Editing a nanobody against bacterial serine acetyltransferase

The target, a bacterial serine acetyltransferase, has this sequence: MGLPERLVSKRGSRLARLALMPFNISIPAAVEIGKDFRLVHYGFGTIILPEVTIGDRVRIYHQVTVGRKDAHLTRDQSGFERIVIGDDVVLFPGCKVLGGPGVTTIGNGTMIGANAVLLTSTGENEIWAGNPARLVGHRKDL

The starting binder is a nanobody of 114 residues: QVQLVESGGGLVQAGGSLRLSCAASGSIPDIIETGWYRQAPGKQRELVAAIDFEDRISYADSVKGRFTLSRDNAKNTVYLQMNSLKPEDTAVYYCNVIASNSYWGQGTQVTVSS

Residues are numbered sequentially along each chain, without an antibody numbering scheme. The structures are computed, and each effect described here reflects how a predicted interface is rated, with nothing measured in the laboratory.

The site is made of loops and strands. The target's loops present a hydrophobic patch around F92 and M111, the small residues A114 and G130, and the basic side chains R59, R139 and K140. Its strands contribute I127 and V136. The nanobody's CDR1 and CDR2 cover the hydrophobic patch and approach the basic residues, while CDR3 lies against A114, G130 and the strands. Framework residues Y37 and L47 also reach the target's K140. Every edit is to the binder, and each mutant is compared with the working design, the best one found up to that point.

The first mutant combines D30Q in CDR1 with R56D in CDR2, and the calculation strongly disfavors it. In the starting design, D30 rests against the target's P93 and A114, while R56 sits near the like charges of the target's R59 and R139. An aspartate at 56 might be expected to relieve that repulsion, yet the mutant has no reliable bound arrangement. Either edit could be responsible, and neither is kept.

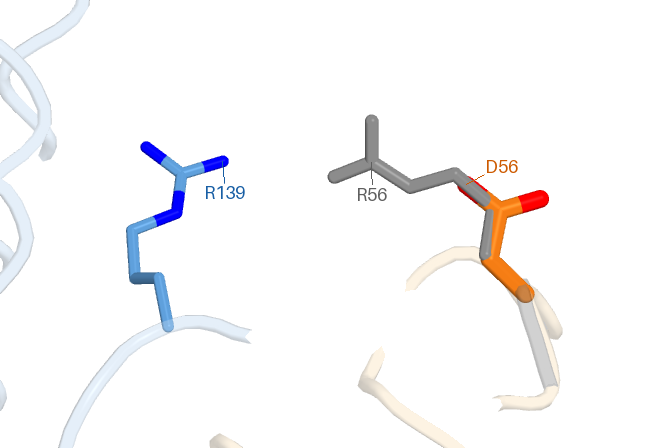
R56D near the target's R139, overlaid on the earlier pose, with the old side chain gray, the new one orange and target residues blue. The close-ups each come from a single predicted structure, whose polar contacts are dashed; a bond that most other predictions lack is treated as absent in the text.

S100Y, in CDR3, is predicted to be very harmful. The serine touches the target's A114, and its backbone forms a hydrogen bond with the backbone of the target's G130. Such a bond draws the two chains close together, probably leaving too little room for a tyrosine ring. The model cannot place this mutant with confidence, and S100 stays.

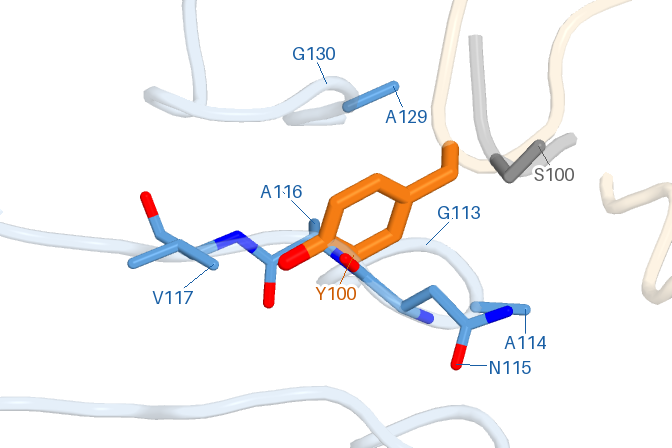
S100Y overlaid on the earlier pose, among target residues including A114, N115, A129 and G130.

With S58H in CDR2, the modelled interface deteriorates sharply. The small serine lies against the target's K140, and with histidine in its place no dependable complex emerges. The ring may crowd the lysine, which also contacts the binder's E33, Y37 and L47. The serine is retained.

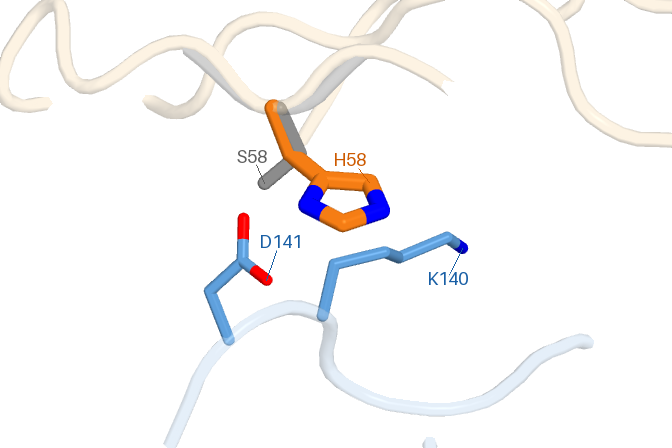
S58H beside the target's K140 and D141, superimposed on the earlier pose.

The predicted effect of F53L is strongly negative. F53, in CDR2, lies against the target's R59, F92 and M111, where a flat aromatic ring can meet both hydrophobic side chains and the arginine. Leucine is also hydrophobic, but it is smaller and not flat, and the mutant's placement becomes uncertain. Shape appears to matter here as well as hydrophobicity, and the edit is dropped.

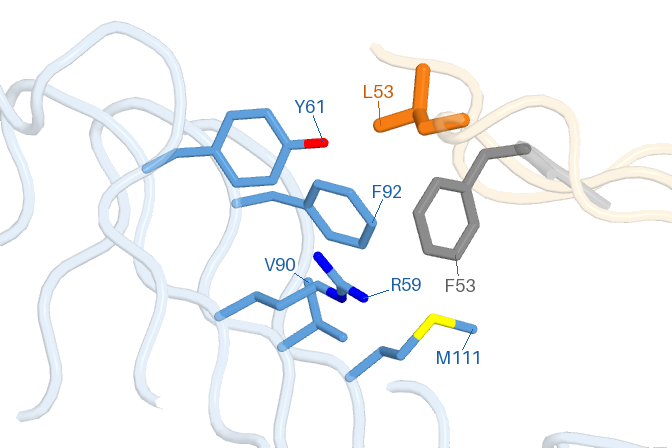
F53L with the target's R59, Y61, V90, F92 and M111.

At the neighboring position, E54G is predicted to weaken binding greatly. The glutamate forms a salt bridge with the target's R59. Glycine removes the side chain and gives the backbone more freedom, and both changes could help explain why the model no longer settles on a complex. E54 remains.

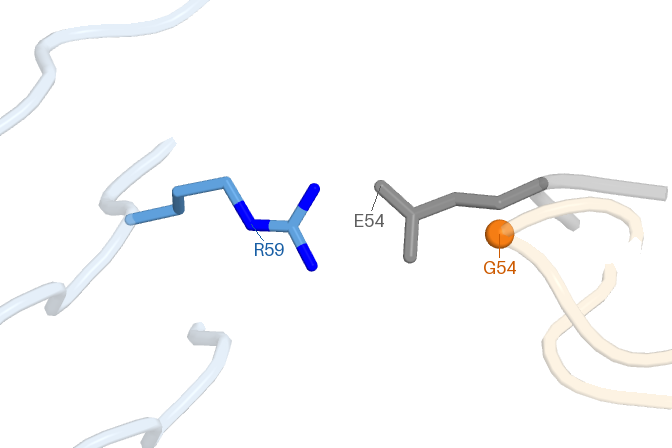
E54G and the target's R59, shown on the earlier pose.

S102W, in CDR3, is heavily disfavored by the calculation. The serine sits against the target's V136. Although tryptophan might seem a natural partner for valine, the mutant yields no trustworthy docking, perhaps because the rigid double ring does not fit beside the strand. The starting sequence is still the working design.

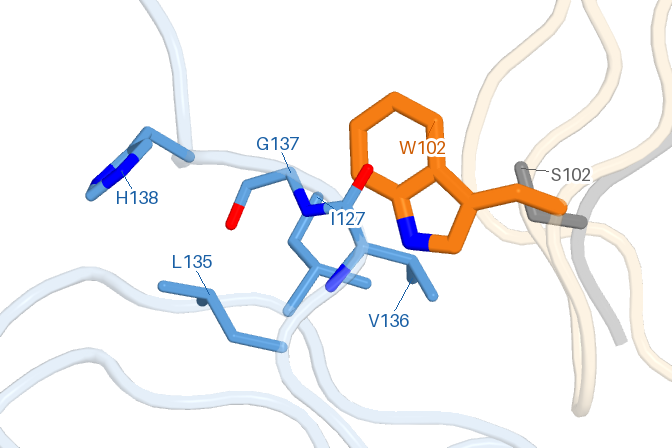
S102W overlaid on the earlier pose, near the target's I127, V136 and H138.

The next mutant pairs P29S in CDR1 with A99Y in CDR3, and the modelled interface improves. Position 29 makes no lasting contact with the target as either proline or serine. A99 only grazes the target's G113, A114 and A129, whereas Y99 packs against A114 and forms a hydrogen bond with it, backbone to backbone.

The surroundings shift too. The binder's D30 leaves A114 and gains the target's Y61 and F92, and the binder's I32 reaches M111. The contact of S100 with A114 and the hydrogen bond from Y37 to K140 are lost. Tyrosine may seat CDR3 more snugly, but removing a proline could also let CDR1 adjust, so the credit cannot be divided. Both edits enter the working design.

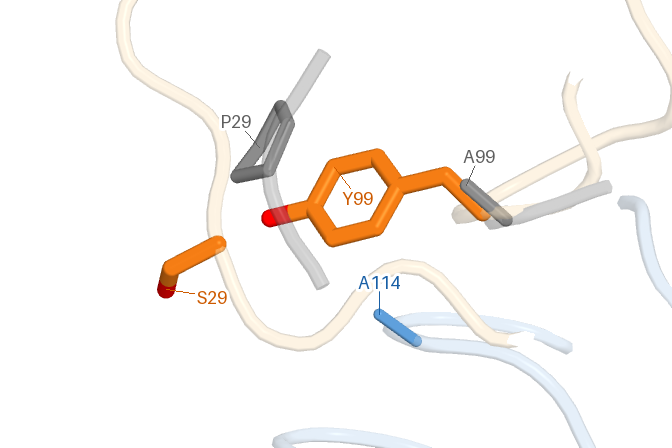
The A99Y and P29S mutant, with the target's A114.

F53M is predicted to be severely harmful. In the working design the phenylalanine now touches the target's V90 as well as R59, F92 and M111. Methionine is flexible and lacks a broad face with which to cover them, which may be why this mutant has no well-defined position on the target. Like leucine, it is set aside.

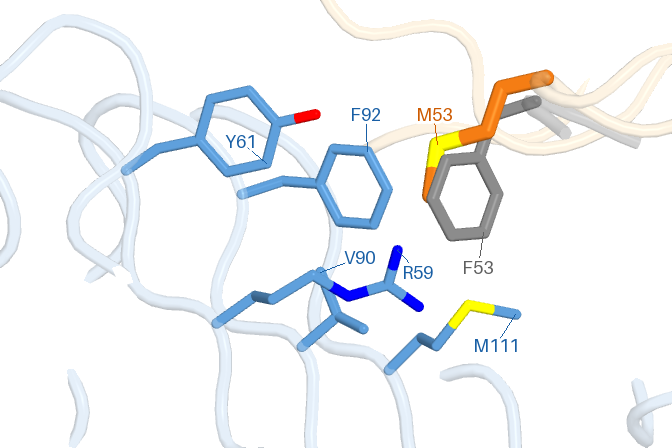
F53M laid onto the earlier pose, with the target's R59, Y61, V90, F92 and M111.

Making I98P and Y99F together in CDR3 has a large negative predicted effect. I98 normally packs against the target's I127 and V136, and Y99 holds the backbone bond to A114, but the mutant cannot be placed reliably. Proline is the likelier cause, since it restricts the backbone and shortens a hydrophobic side chain, while phenylalanine lacks only tyrosine's hydroxyl. The pair does not prove this, and both edits are discarded.

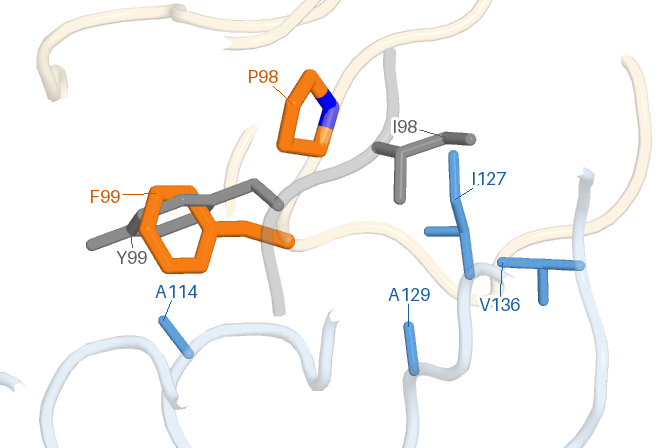
Y99F and I98P on the earlier pose, with the target's A114, I127, A129 and V136.

S102N is favored by the calculation. Asparagine rests against the target's V136 just as serine does, so the local contact does not explain the gain. The differences appear elsewhere: the binder's Y37 recovers its hydrogen bond to K140, and its R56 forms a salt bridge with the target's D141, although its D52 also comes near that like charge. A modest polar side chain seems to fit at 102 where tryptophan does not. N102 joins the working design.

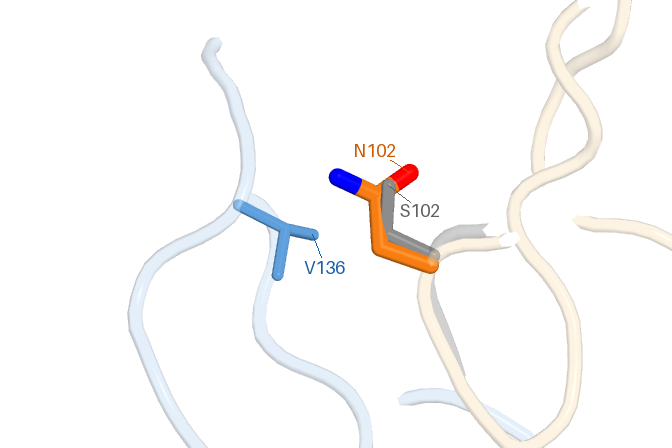
S102N next to the target's V136.

Y99W is predicted to be harmless, with no clear benefit either. Tryptophan preserves both the packing against the target's A114 and the backbone hydrogen bond. Because that bond uses main-chain atoms, it need not depend on which of these rings is attached. The working design keeps tyrosine.

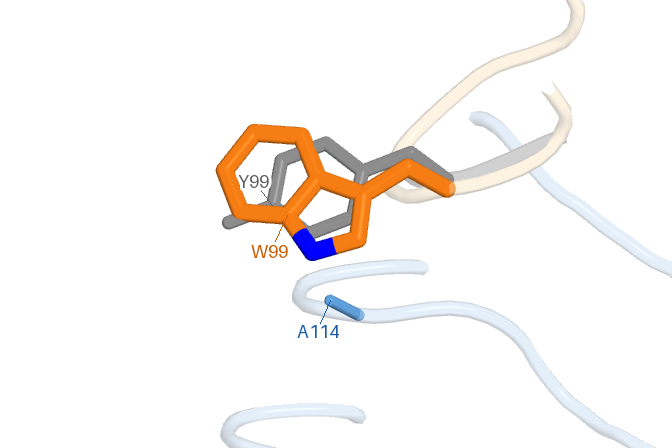
Y99W next to the target's A114.

F53I is predicted to weaken binding, though less drastically than the earlier edits at this position. Isoleucine still touches the target's F92 and M111 but no longer reaches R59 or V90. Elsewhere, the binder's D30 gains a hydrogen bond to Y61 and S100 returns to A114, while the contacts of D30 with P93, I32 with G113 and Y37 with K140 disappear. The compact side chain apparently covers only part of the surface that the ring spans, and F53 stays.

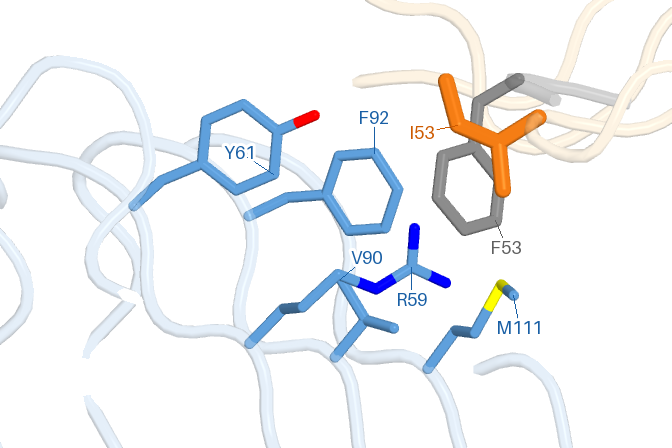
F53I with the target's R59, Y61, V90, F92 and M111.

When E54R is combined with Y99L, the modelled interface deteriorates badly. The first edit replaces the salt-bridge partner of the target's R59 with another positive charge, and the second removes the aromatic ring beside the target's A114. No convincing complex remains. Charge repulsion is a plausible cause, but the leucine may contribute, and neither edit is carried forward.

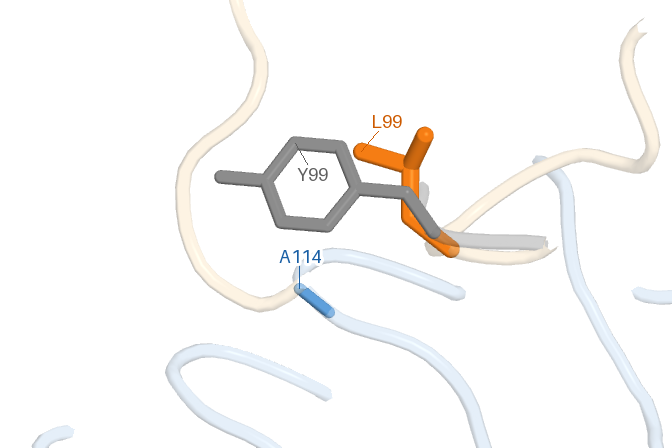
Y99L and the target's A114, superimposed on the earlier pose.

E54W together with N102R is disfavored by the calculation. Tryptophan gives up the salt bridge with the target's R59 and lies against M111 and R139 instead. Arginine exchanges packing on the target's V136 for a hydrogen bond to that residue's backbone. The binder's D30 gains a hydrogen bond to Y61 but leaves P93, and I32 leaves G113. A complex can thus be modelled without the salt bridge, but the new contacts do not seem to repay what is lost. The cost cannot be assigned to one edit, and both are rejected.

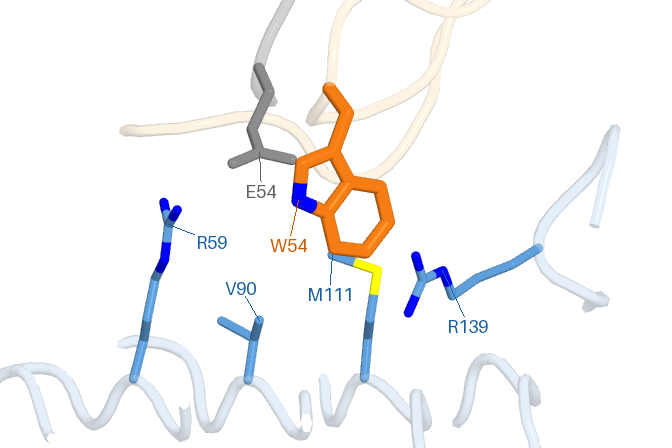
E54W among the target's R59, V90, M111 and R139.

In CDR1, the predicted effect of E33V is very negative. The glutamate lies along the target's K140 and forms a salt bridge with it. Valine is short and nonpolar, probably unable to engage this charged stretch of the target, and the mutant's binding mode is unresolved. The working design is unchanged.

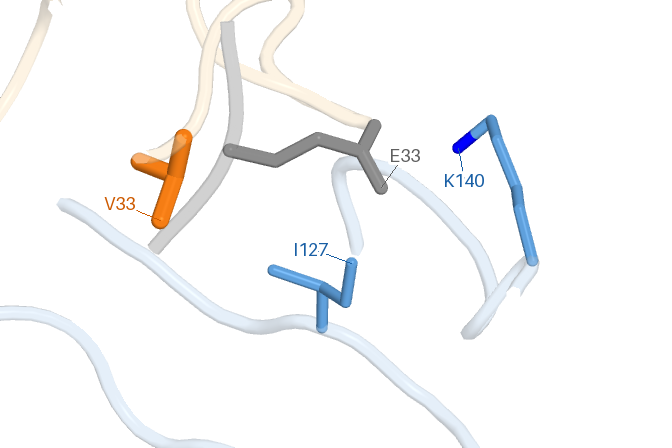
E33V overlaid on the earlier pose, with the target's I127 and K140.

E33R is predicted to be helpful. In place of the glutamate's pairing with the target's K140, arginine packs against the adjacent D141, forms a salt bridge with it and makes a hydrogen bond to the backbone of the target's H138. The binder's L47 moves from K140 to L142, which S58 also touches. Y37 loses its hydrogen bond to K140, and D52 is no longer close to the like charge of D141.

This end of the target offers both a positive and a negative partner, which probably explains why the charge can be reversed although valine is not tolerated. R33 becomes part of the working design.

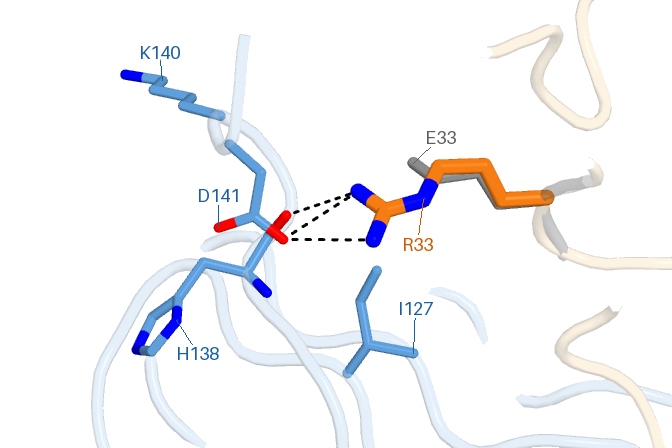
E33R with the target's I127, H138, K140 and D141.

The CDR3 edit I98L is strongly disfavored by the calculation. Isoleucine touches both I127 and V136 of the target, while leucine keeps only I127. The binder's R33 also loses its hydrogen bond to H138, D30 leaves F92 and I32 leaves G113, although R33 and D52 gain contact with L142. The two side chains have the same atoms, so the position of the branch seems to matter for seating the binder on the strands. I98 is retained.

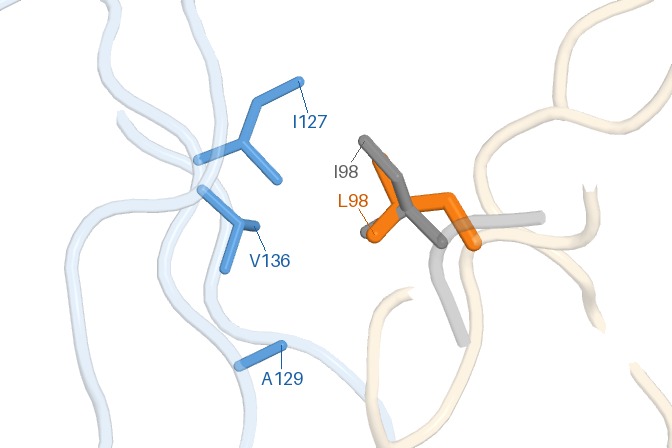
I98L with the target's I127, A129 and V136.

The best design overall carries P29S, E33R, A99Y and S102N. Its interface is modelled with confidence, and it is predicted to bind much more strongly than the starting nanobody.

Its sequence is: QVQLVESGGGLVQAGGSLRLSCAASGSISDIIRTGWYRQAPGKQRELVAAIDFEDRISYADSVKGRFTLSRDNAKNTVYLQMNSLKPEDTAVYYCNVIYSNNYWGQGTQVTVSS

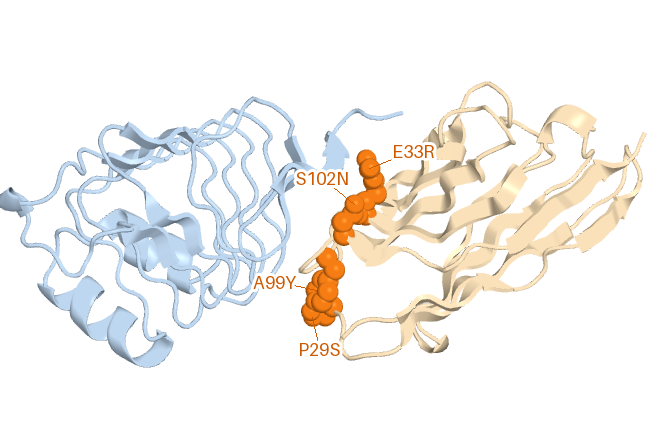
The final complex, with the target pale blue, the binder pale orange and the side chains that differ from the start shown as orange spheres.

For this target, the predictions favor closely fitted hydrophobic contacts bordered by charge pairs. The binder's position 53 is best as phenylalanine, spanning the target's R59, V90, F92 and M111, and position 98 as isoleucine, bridging I127 and V136. I32, which is never varied, touches both patches, and D30 lies against Y61, F92 and P93 with a hydrogen bond to H41. At the borders, the calculation prefers glutamate at 54 for the target's R59 and arginine at 33 for D141 and the backbone of H138.

In CDR3, the favored arrangement has backbone hydrogen bonds to the target's A114 and G130, with tyrosine or tryptophan at 99, a small serine at 100 and asparagine at 102. The predictions argue against bulky rings at 58, 100 and 102, against valine at 33 and against giving up the acid at 54. They also warn against seemingly conservative hydrophobic swaps at 53 and 98, where the shape of the side chain appears to count as much as its chemistry.